Side-chain swaps in a minibinder against a rubrerythrin domain

The target is a rubrerythrin diiron-binding domain-containing protein from a Gemmatimonadota bacterium.

Target sequence: MPFVTIREILHKVEGFHEEFGTRLQAAEKTATNSEAKMVLGFLGNHQRELAGLLATMDKESPETISTLNEWVQFDTEVEDPREFLRGFSVESDWSSREVVEAANKLDVCLFCLYKGLAKGSSTPKAQRLFARLARMEMDHQKARQTNQGYY

Starting binder sequence: MDKEDEDEIFEEFKSVVKKFFKKGGSNSRAIYLAYEFFYVFVMLRKFREGKMSDEDKPSVIKIIEKLIKEAPPGHPEGHDLLKEILKFIKE

Computed backbone of the complex, before any changes:
Amino acid sequence: MPFVTIREILHKVEGFHEEFGTRLQAAEKTATNSEAKMVLGFLGNHQRELAGLLATMDKESPETISTLNEWVQFDTEVEDPREFLRGFSVESDWSSREVVEAANKLDVCLFCLYKGLAKGSSTPKAQRLFARLARMEMDHQKARQTNQGYY
Amino acid sequence: MDKEDEDEIFEEFKSVVKKFFKKGGSNSRAIYLAYEFFYVFVMLRKFREGKMSDEDKPSVIKIIEKLIKEAPPGHPEGHDLLKEILKFIKE
């Protein structure tokens, strides 16, 4: 099983968020449903903010910098996060519900990734970092699903 | 109320929802509010189009009443509009 730094993993997740955000912004421009357009714009802006958060994480504190340099054993079943986007597409005539459902599947993938990394981490600091990131993804997913579903 | 008032409320609320969506960030409460306001916006459109089911009406009223209670003072524009929407849907 390969060992990678937490920094290297989060750099890959940053790349996922940047690519996902780019795809959402492109889909927003071609969407024909006005409500889907609104959601795609929001999701796209949010993905860029998540990428920015990850890109500047080493500026949060000396403790975070130390944690980012730690090694973690990658589960061989855990793929490059950008692979989660391989099957992702948005049709121009999708409703807001269809957009939300597709985005939620990707959030589940990231949540599972962060949970697995927390389990693979050998220090409490690394475990807490990945648990924080997993909670952030779960909260975003729950926010989209607690509405009564008729976007 | 007349048709022009309905159209104005709808467009003002659409603008409020767009502002919530534009803010972004990782704050869970802000994200929850944005999606709940968006849900109300979708239901208001369905109501105006005559497509709101008898099942949906009580559900959306409960959500609007919840949002009126929970909306922070920093969003008075959306809060006042929620009260107007509630009156409109209950008619």

All structures and binding effects described here are computed estimates that await experimental confirmation.

The first trial, D80S, alters the binder's fourth helix, where Asp80 has no lasting contact with the target. Against the starting design, D80S is predicted to give a better binder, and it becomes the running best. Ser80 also stays clear of the target, although binder Ile31 now reaches target Asp139 and binder Tyr35 hydrogen-bonds to target His140. Any effect is presumably indirect.

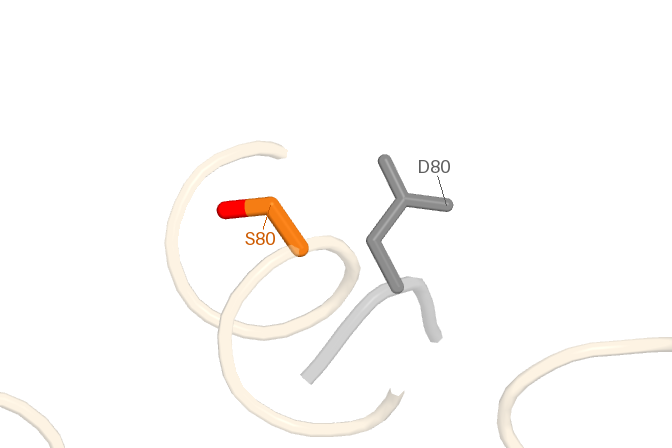
D80S, with no target residue near enough to draw; close-ups show old side chains in gray, new ones in orange and target residues in blue. Each close-up shows one of several predicted models, with close polar atoms joined by dashes; the text follows the consensus of the predictions, so the two can differ.

F41Y adds a hydroxyl to binder Phe41, which lies in the second helix against target Glu35 and Met38. When it is introduced into the running best, predicted binding holds about steady, and the swap is not kept. Tyr41 touches the same residues, suggesting that the ring does the work and the hydroxyl adds little.

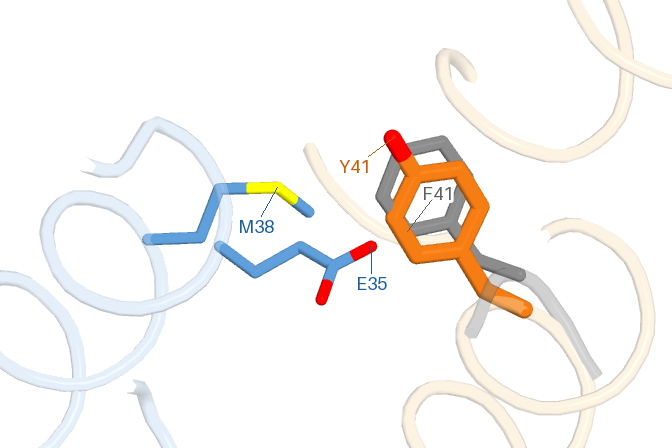
F41Y with target Glu35 and Met38.

S28L replaces binder Ser28, a second-helix residue hydrogen-bonded to target Asp139. The binder bearing it is predicted to underperform the running best, and is set aside. No reliable bound arrangement emerges. Leucine cannot donate the side-chain hydrogen bond, and probably makes a poor neighbor for a charged carboxylate.

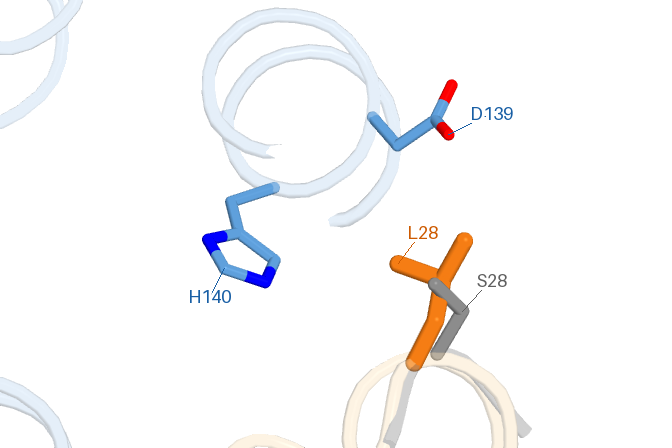
S28L with target Asp139 and His140.

S26V+Y32F changes binder Ser26, whose backbone hydrogen-bonds to target Glu49 from the loop between the first two helices, and Tyr32, which rests on target Ala143 and Thr146 from the second helix. Against the running best, the variant loses heavily on predicted affinity and is dropped. Its placement is uncertain, and either the branched valine or the loss of the tyrosine hydroxyl could be responsible.

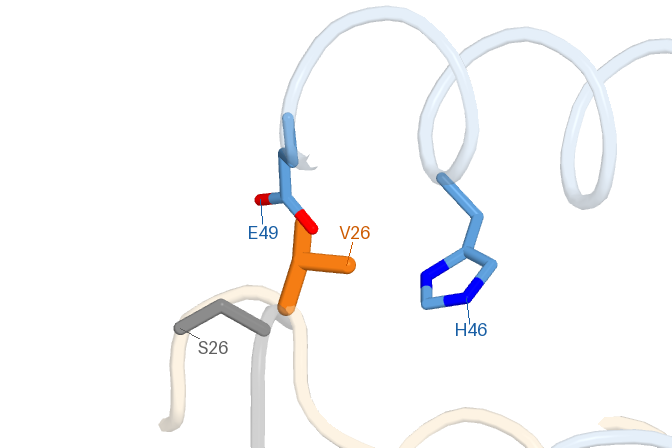
S26V, superposed on the earlier design's pose, with target His46 and Glu49.

Y35F+E36Q alters neighbors in the binder's second helix. Tyr35 contacts target Phe42, His140, Ala143 and Arg144, hydrogen-bonding to the histidine and arginine, while Glu36 only grazes target Asn147. Following these swaps, predicted binding is greatly reduced, so neither is kept. The model finds no dependable complex. Removing the hydroxyl may cost hydrogen bonds without freeing much space, but the lost charge could also matter.

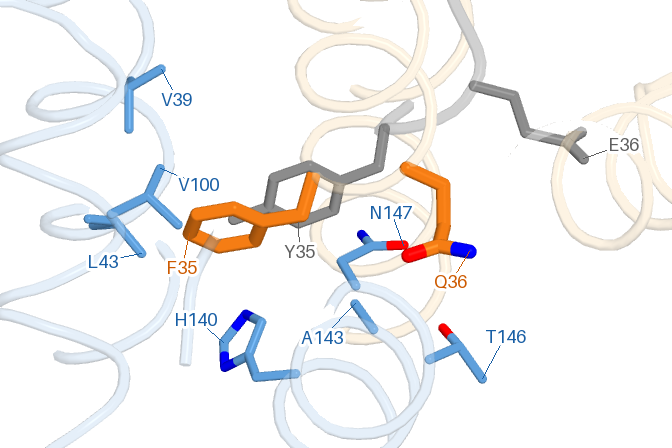
Y35F+E36Q with nearby target residues, including His140, Ala143 and Asn147.

S26L returns to the binder's loop serine and its backbone bond to target Glu49. Against the running best, it is predicted to leave a far poorer binder, and is not adopted. With no trustworthy pose to inspect, one can only suggest that this version of the interface does not readily accommodate the larger side chain.

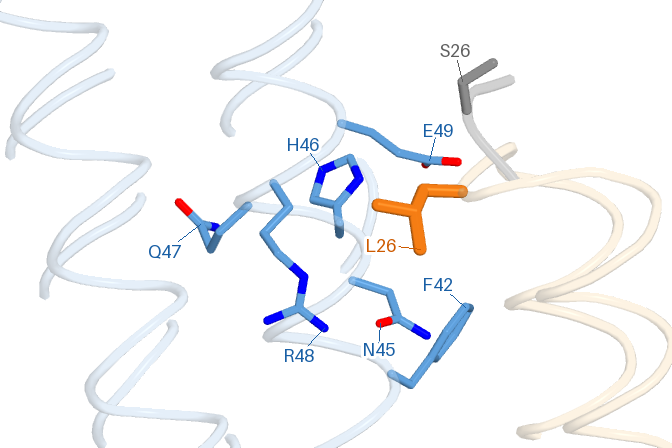
S26L, overlaid on the earlier design's pose, with target residues including Phe42, His46 and Glu49.

I31Y enlarges binder Ile31, which meets target Asp139 and His140 from the second helix. When it is introduced into the running best, predicted binding declines sharply, and the variant is discarded. Its binding mode is unresolved. The new ring may compete for space with binder Tyr35, one helical turn away and already in contact with target His140.

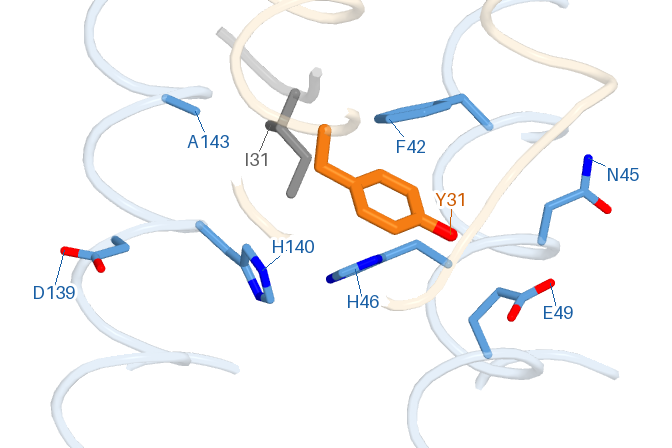
I31Y with target residues including Phe42, His46, Asp139 and His140.

I31Y+Y35L changes both of those binder positions, where isoleucine touches target Asp139 and His140 and tyrosine touches target Phe42, His140, Ala143 and Arg144. The binder bearing the pair is predicted to outperform the running best, and takes its place. Tyr31 spans target Phe42, His46, His140, Ala143 and Arg144, and hydrogen-bonds to the arginine. Leu35 retains contact with target Phe42, Ala143 and Arg144 and gains a backbone hydrogen bond with target Asn147, though binder Ser28 loses its bond to target Asp139. Since I31Y alone fares badly, the smaller leucine probably makes room for the new ring. Y35L is not tested alone.

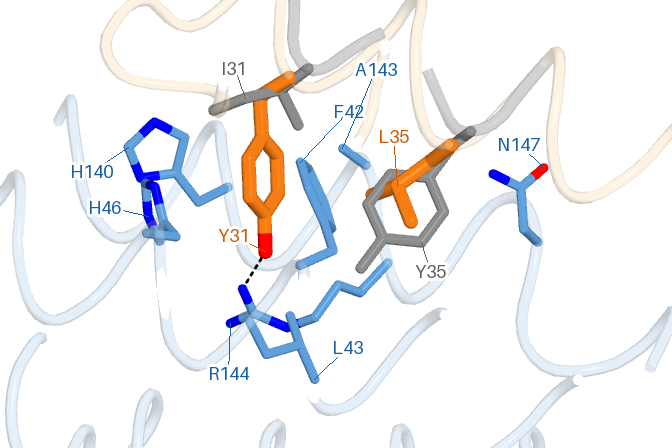
I31Y+Y35L with target residues including Phe42, His46, His140 and Arg144.

S26L is now tried in this new background, where binder Ser26 still makes its backbone bond to target Glu49. Against the running best, the variant wins by a wide margin on predicted affinity and is carried forward. Leu26 settles against target Glu49, Leu50 and Leu53 and forms a backbone hydrogen bond with target His140, while binder Lys14 gains a hydrogen bond to target Ser34. Burying leucine among other leucines plausibly explains the gain. The same swap is harmful earlier, so the changes at binder positions 31 and 35 apparently make this hydrophobic patch accessible.

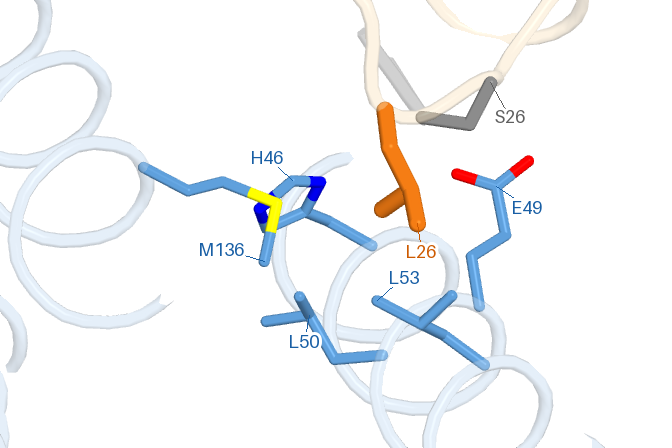
S26L with target His46, Glu49, Leu50, Leu53 and Met136.

V42I+S59H combines a swap at binder Val42, which contacts target Glu35 and Tyr151 from the second helix, with one at third-helix Ser59, which has no persistent target partner. Following these swaps, predicted binding is much reduced, and both are dropped. The binder cannot be placed reliably, and this trial alone cannot separate their effects.

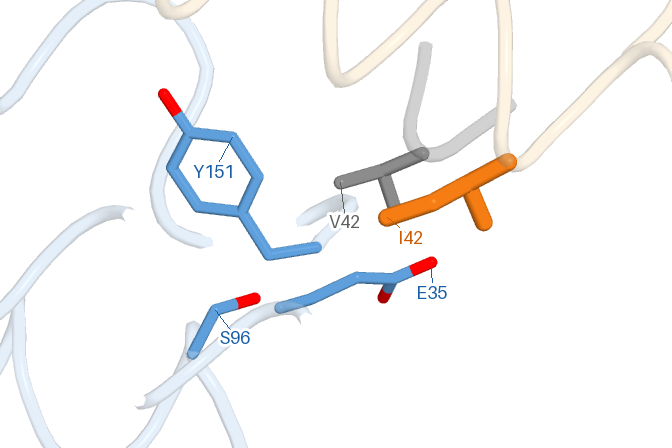
V42I, superposed on the earlier design's pose, with target Glu35, Ser96 and Tyr151.

A34G removes the methyl group with which binder Ala34, in the second helix, touches target Phe42. Against the running best, it is predicted to leave a much poorer binder, and alanine stays. Gly34 makes no stable target contact, and the bond between binder Lys14 and target Ser34 disappears. Glycine probably leaves a gap beside the ring and may also loosen the helix.

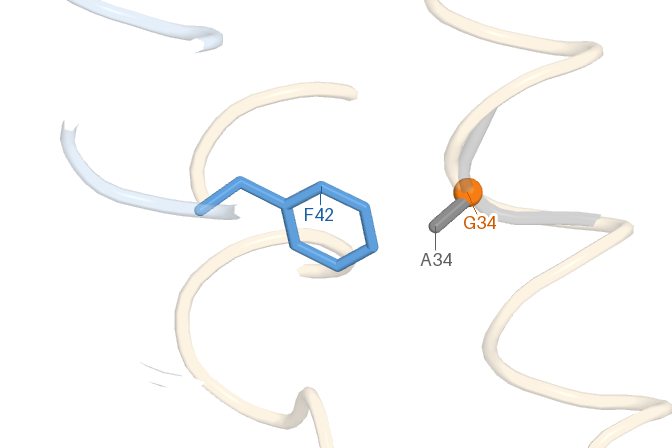
A34G with target Phe42.

V42I by itself adds a carbon to the binder valine lying against target Glu35 and Tyr151. When it is introduced into the running best, predicted binding declines steeply, so valine is retained. Ile42 keeps both partners, but binder Lys14 loses its bond to target Ser34 and binder Ser28 fits less closely against target Asp139. The local contacts do not explain so large a loss, although extra bulk might shift the helix.

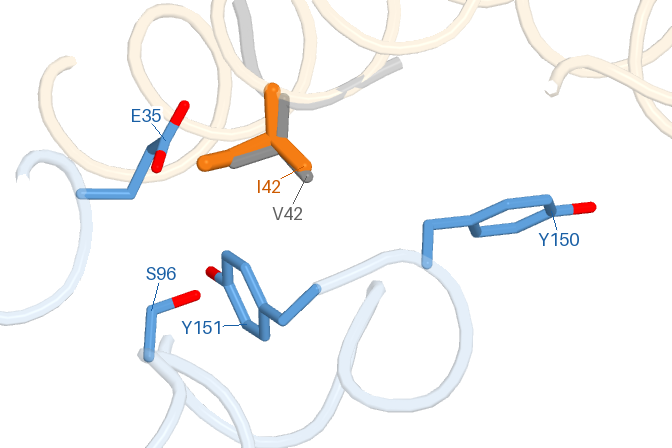
V42I with target Glu35, Ser96, Tyr150 and Tyr151.

G25S+V42I pairs that swap, beside target Glu35 and Tyr151, with one at binder Gly25, a loop residue whose backbone hydrogen-bonds to target Glu49. The binder bearing both is predicted to fall far short of the running best, and is set aside. No convincing complex forms. V42I could account for the loss by itself, and serine evidently does not rescue it.

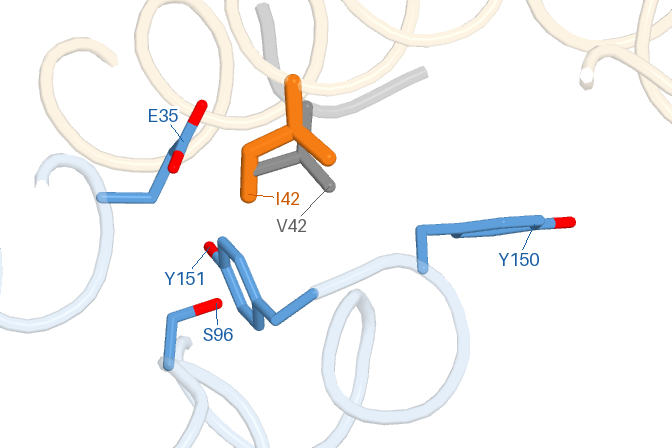
V42I with target Glu35, Ser96, Tyr150 and Tyr151 nearby.

M43L+R45Y alters the far end of the binder's second helix, where Met43 leans on target Tyr150 and Arg45 forms a salt bridge with target Glu35. Against the running best, the variant loses badly on predicted affinity and is discarded. Its pose is uncertain. Tyrosine cannot replace the charge pairing, and branched leucine may fit less well than flexible methionine, but neither swap is isolated.

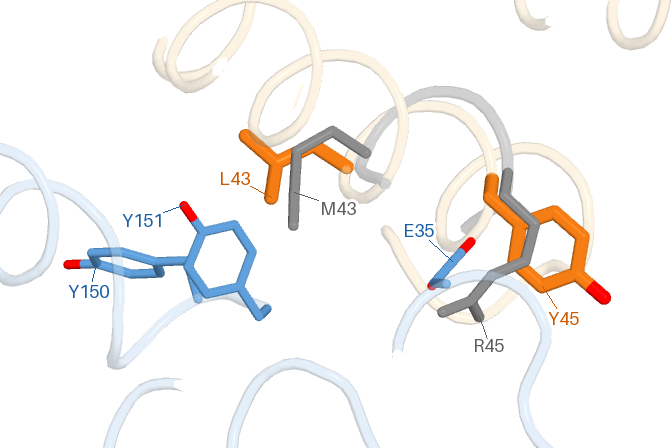
M43L+R45Y, overlaid on the earlier design's pose, with target Glu35, Tyr150 and Tyr151.

F21L replaces the first-helix ring with which the binder covers target Met38 and Phe42. Following the swap, predicted binding is strongly reduced, and phenylalanine is kept. Leu21 touches target His46 instead. Binder Lys14 loses target Ser34 and Met38, and binder Gly25 loses its bond to target Glu49. The broad aromatic face seems to hold this side of the binder in position.

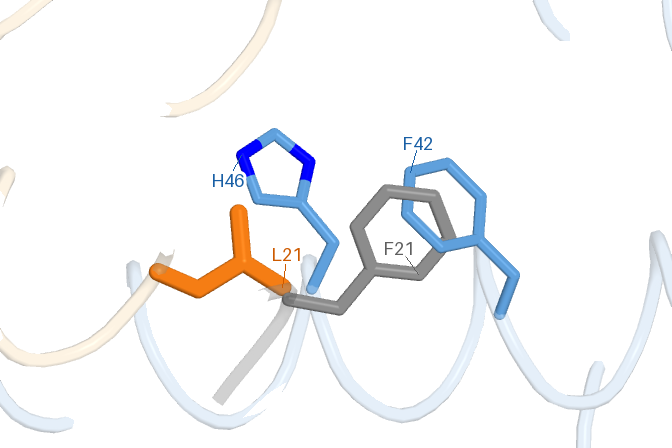
F21L with target Phe42 and His46, the old binder superposed on the new pose.

G25S alone gives a side chain to the binder's loop glycine, whose backbone bonds to target Glu49. Against the running best, it is predicted to leave a far poorer binder, and is not adopted. Ser25 makes backbone hydrogen bonds with both target His46 and Glu49, but binder Leu26 loses its bond to target His140. Glycine may permit a loop shape that seats the neighboring leucine better.

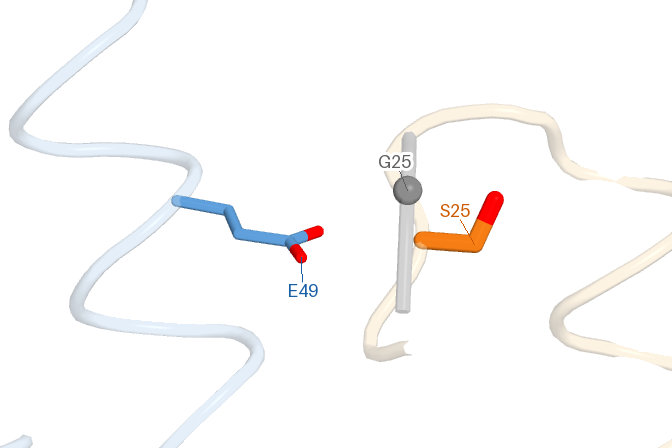
G25S with target Glu49.

K18M+F38Y changes binder Lys18, which lies along target Met38 from the first helix, and second-helix Phe38, which nestles among target Glu35, Met38, Val39, Ser96 and Tyr151. When the pair is introduced into the running best, predicted binding declines drastically, and both swaps are dropped. No credible pose is found. A hydroxyl may be hard to accommodate in that enclosed site, though the lysine swap could contribute.

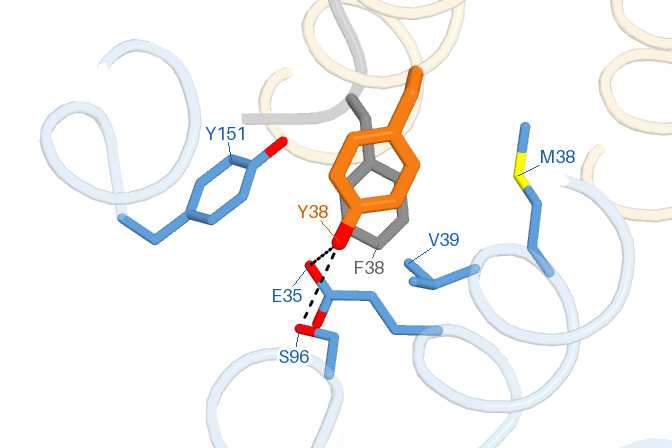
F38Y with target Glu35, Met38, Val39, Ser96 and Tyr151.

S28L+E36D alters binder Ser28, again hydrogen-bonded to target Asp139, and Glu36, which brushes target Thr146 and Asn147. The binder bearing both is predicted to underperform the running best severely, and is not kept. It has no well-defined placement. The result agrees with the earlier cost of S28L, while the effect of shortening the glutamate remains unknown.

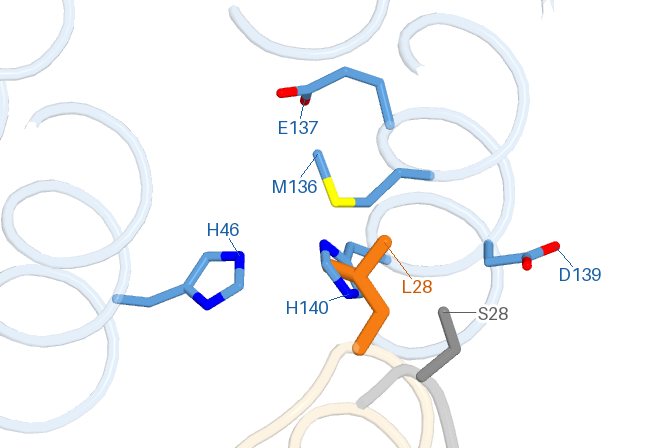
S28L, superposed on the earlier design's pose, with target residues including Asp139 and His140.

The best design overall carries S26L+I31Y+Y35L+D80S. It is predicted to bind far better than the starting design, and its interface is modelled with confidence.

Final binder sequence: MDKEDEDEIFEEFKSVVKKFFKKGGLNSRAYYLALEFFYVFVMLRKFREGKMSDEDKPSVIKIIEKLIKEAPPGHPEGHSLLKEILKFIKE

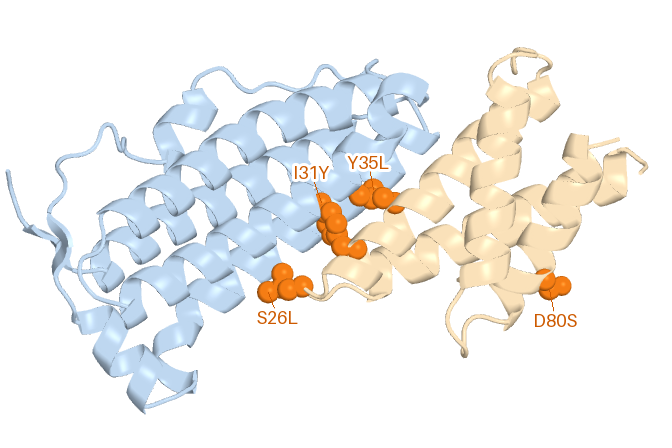
The final complex, with the target in pale blue, the binder in pale orange and side chains that differ from the start as orange spheres.

The predictions favor a binder that covers target Met38 and Phe42 with closely fitted nonpolar side chains: phenylalanine at binder positions 21 and 38, alanine at 34, and either phenylalanine or tyrosine at 41. They favor tyrosine at binder position 31, reaching target His140 and Arg144, provided it is paired with the smaller leucine at 35. In that setting, leucine at 26 gives the largest predicted gain, reaching target Leu50 and Leu53 from a loop that retains glycine at 25. Around this core, the favored design keeps binder Ser28 for target Asp139, a compact Val42 beside target Tyr151 and, on less direct evidence, Arg45 for target Glu35.

The predictions disfavor leucine at binder position 28, tyrosines at both 31 and 35, added bulk at 25 or 42, and smaller side chains at 21 or 34. Because these preferences can depend on neighboring residues, a swap that is modelled poorly in one background may deserve another trial once the surrounding interface has changed.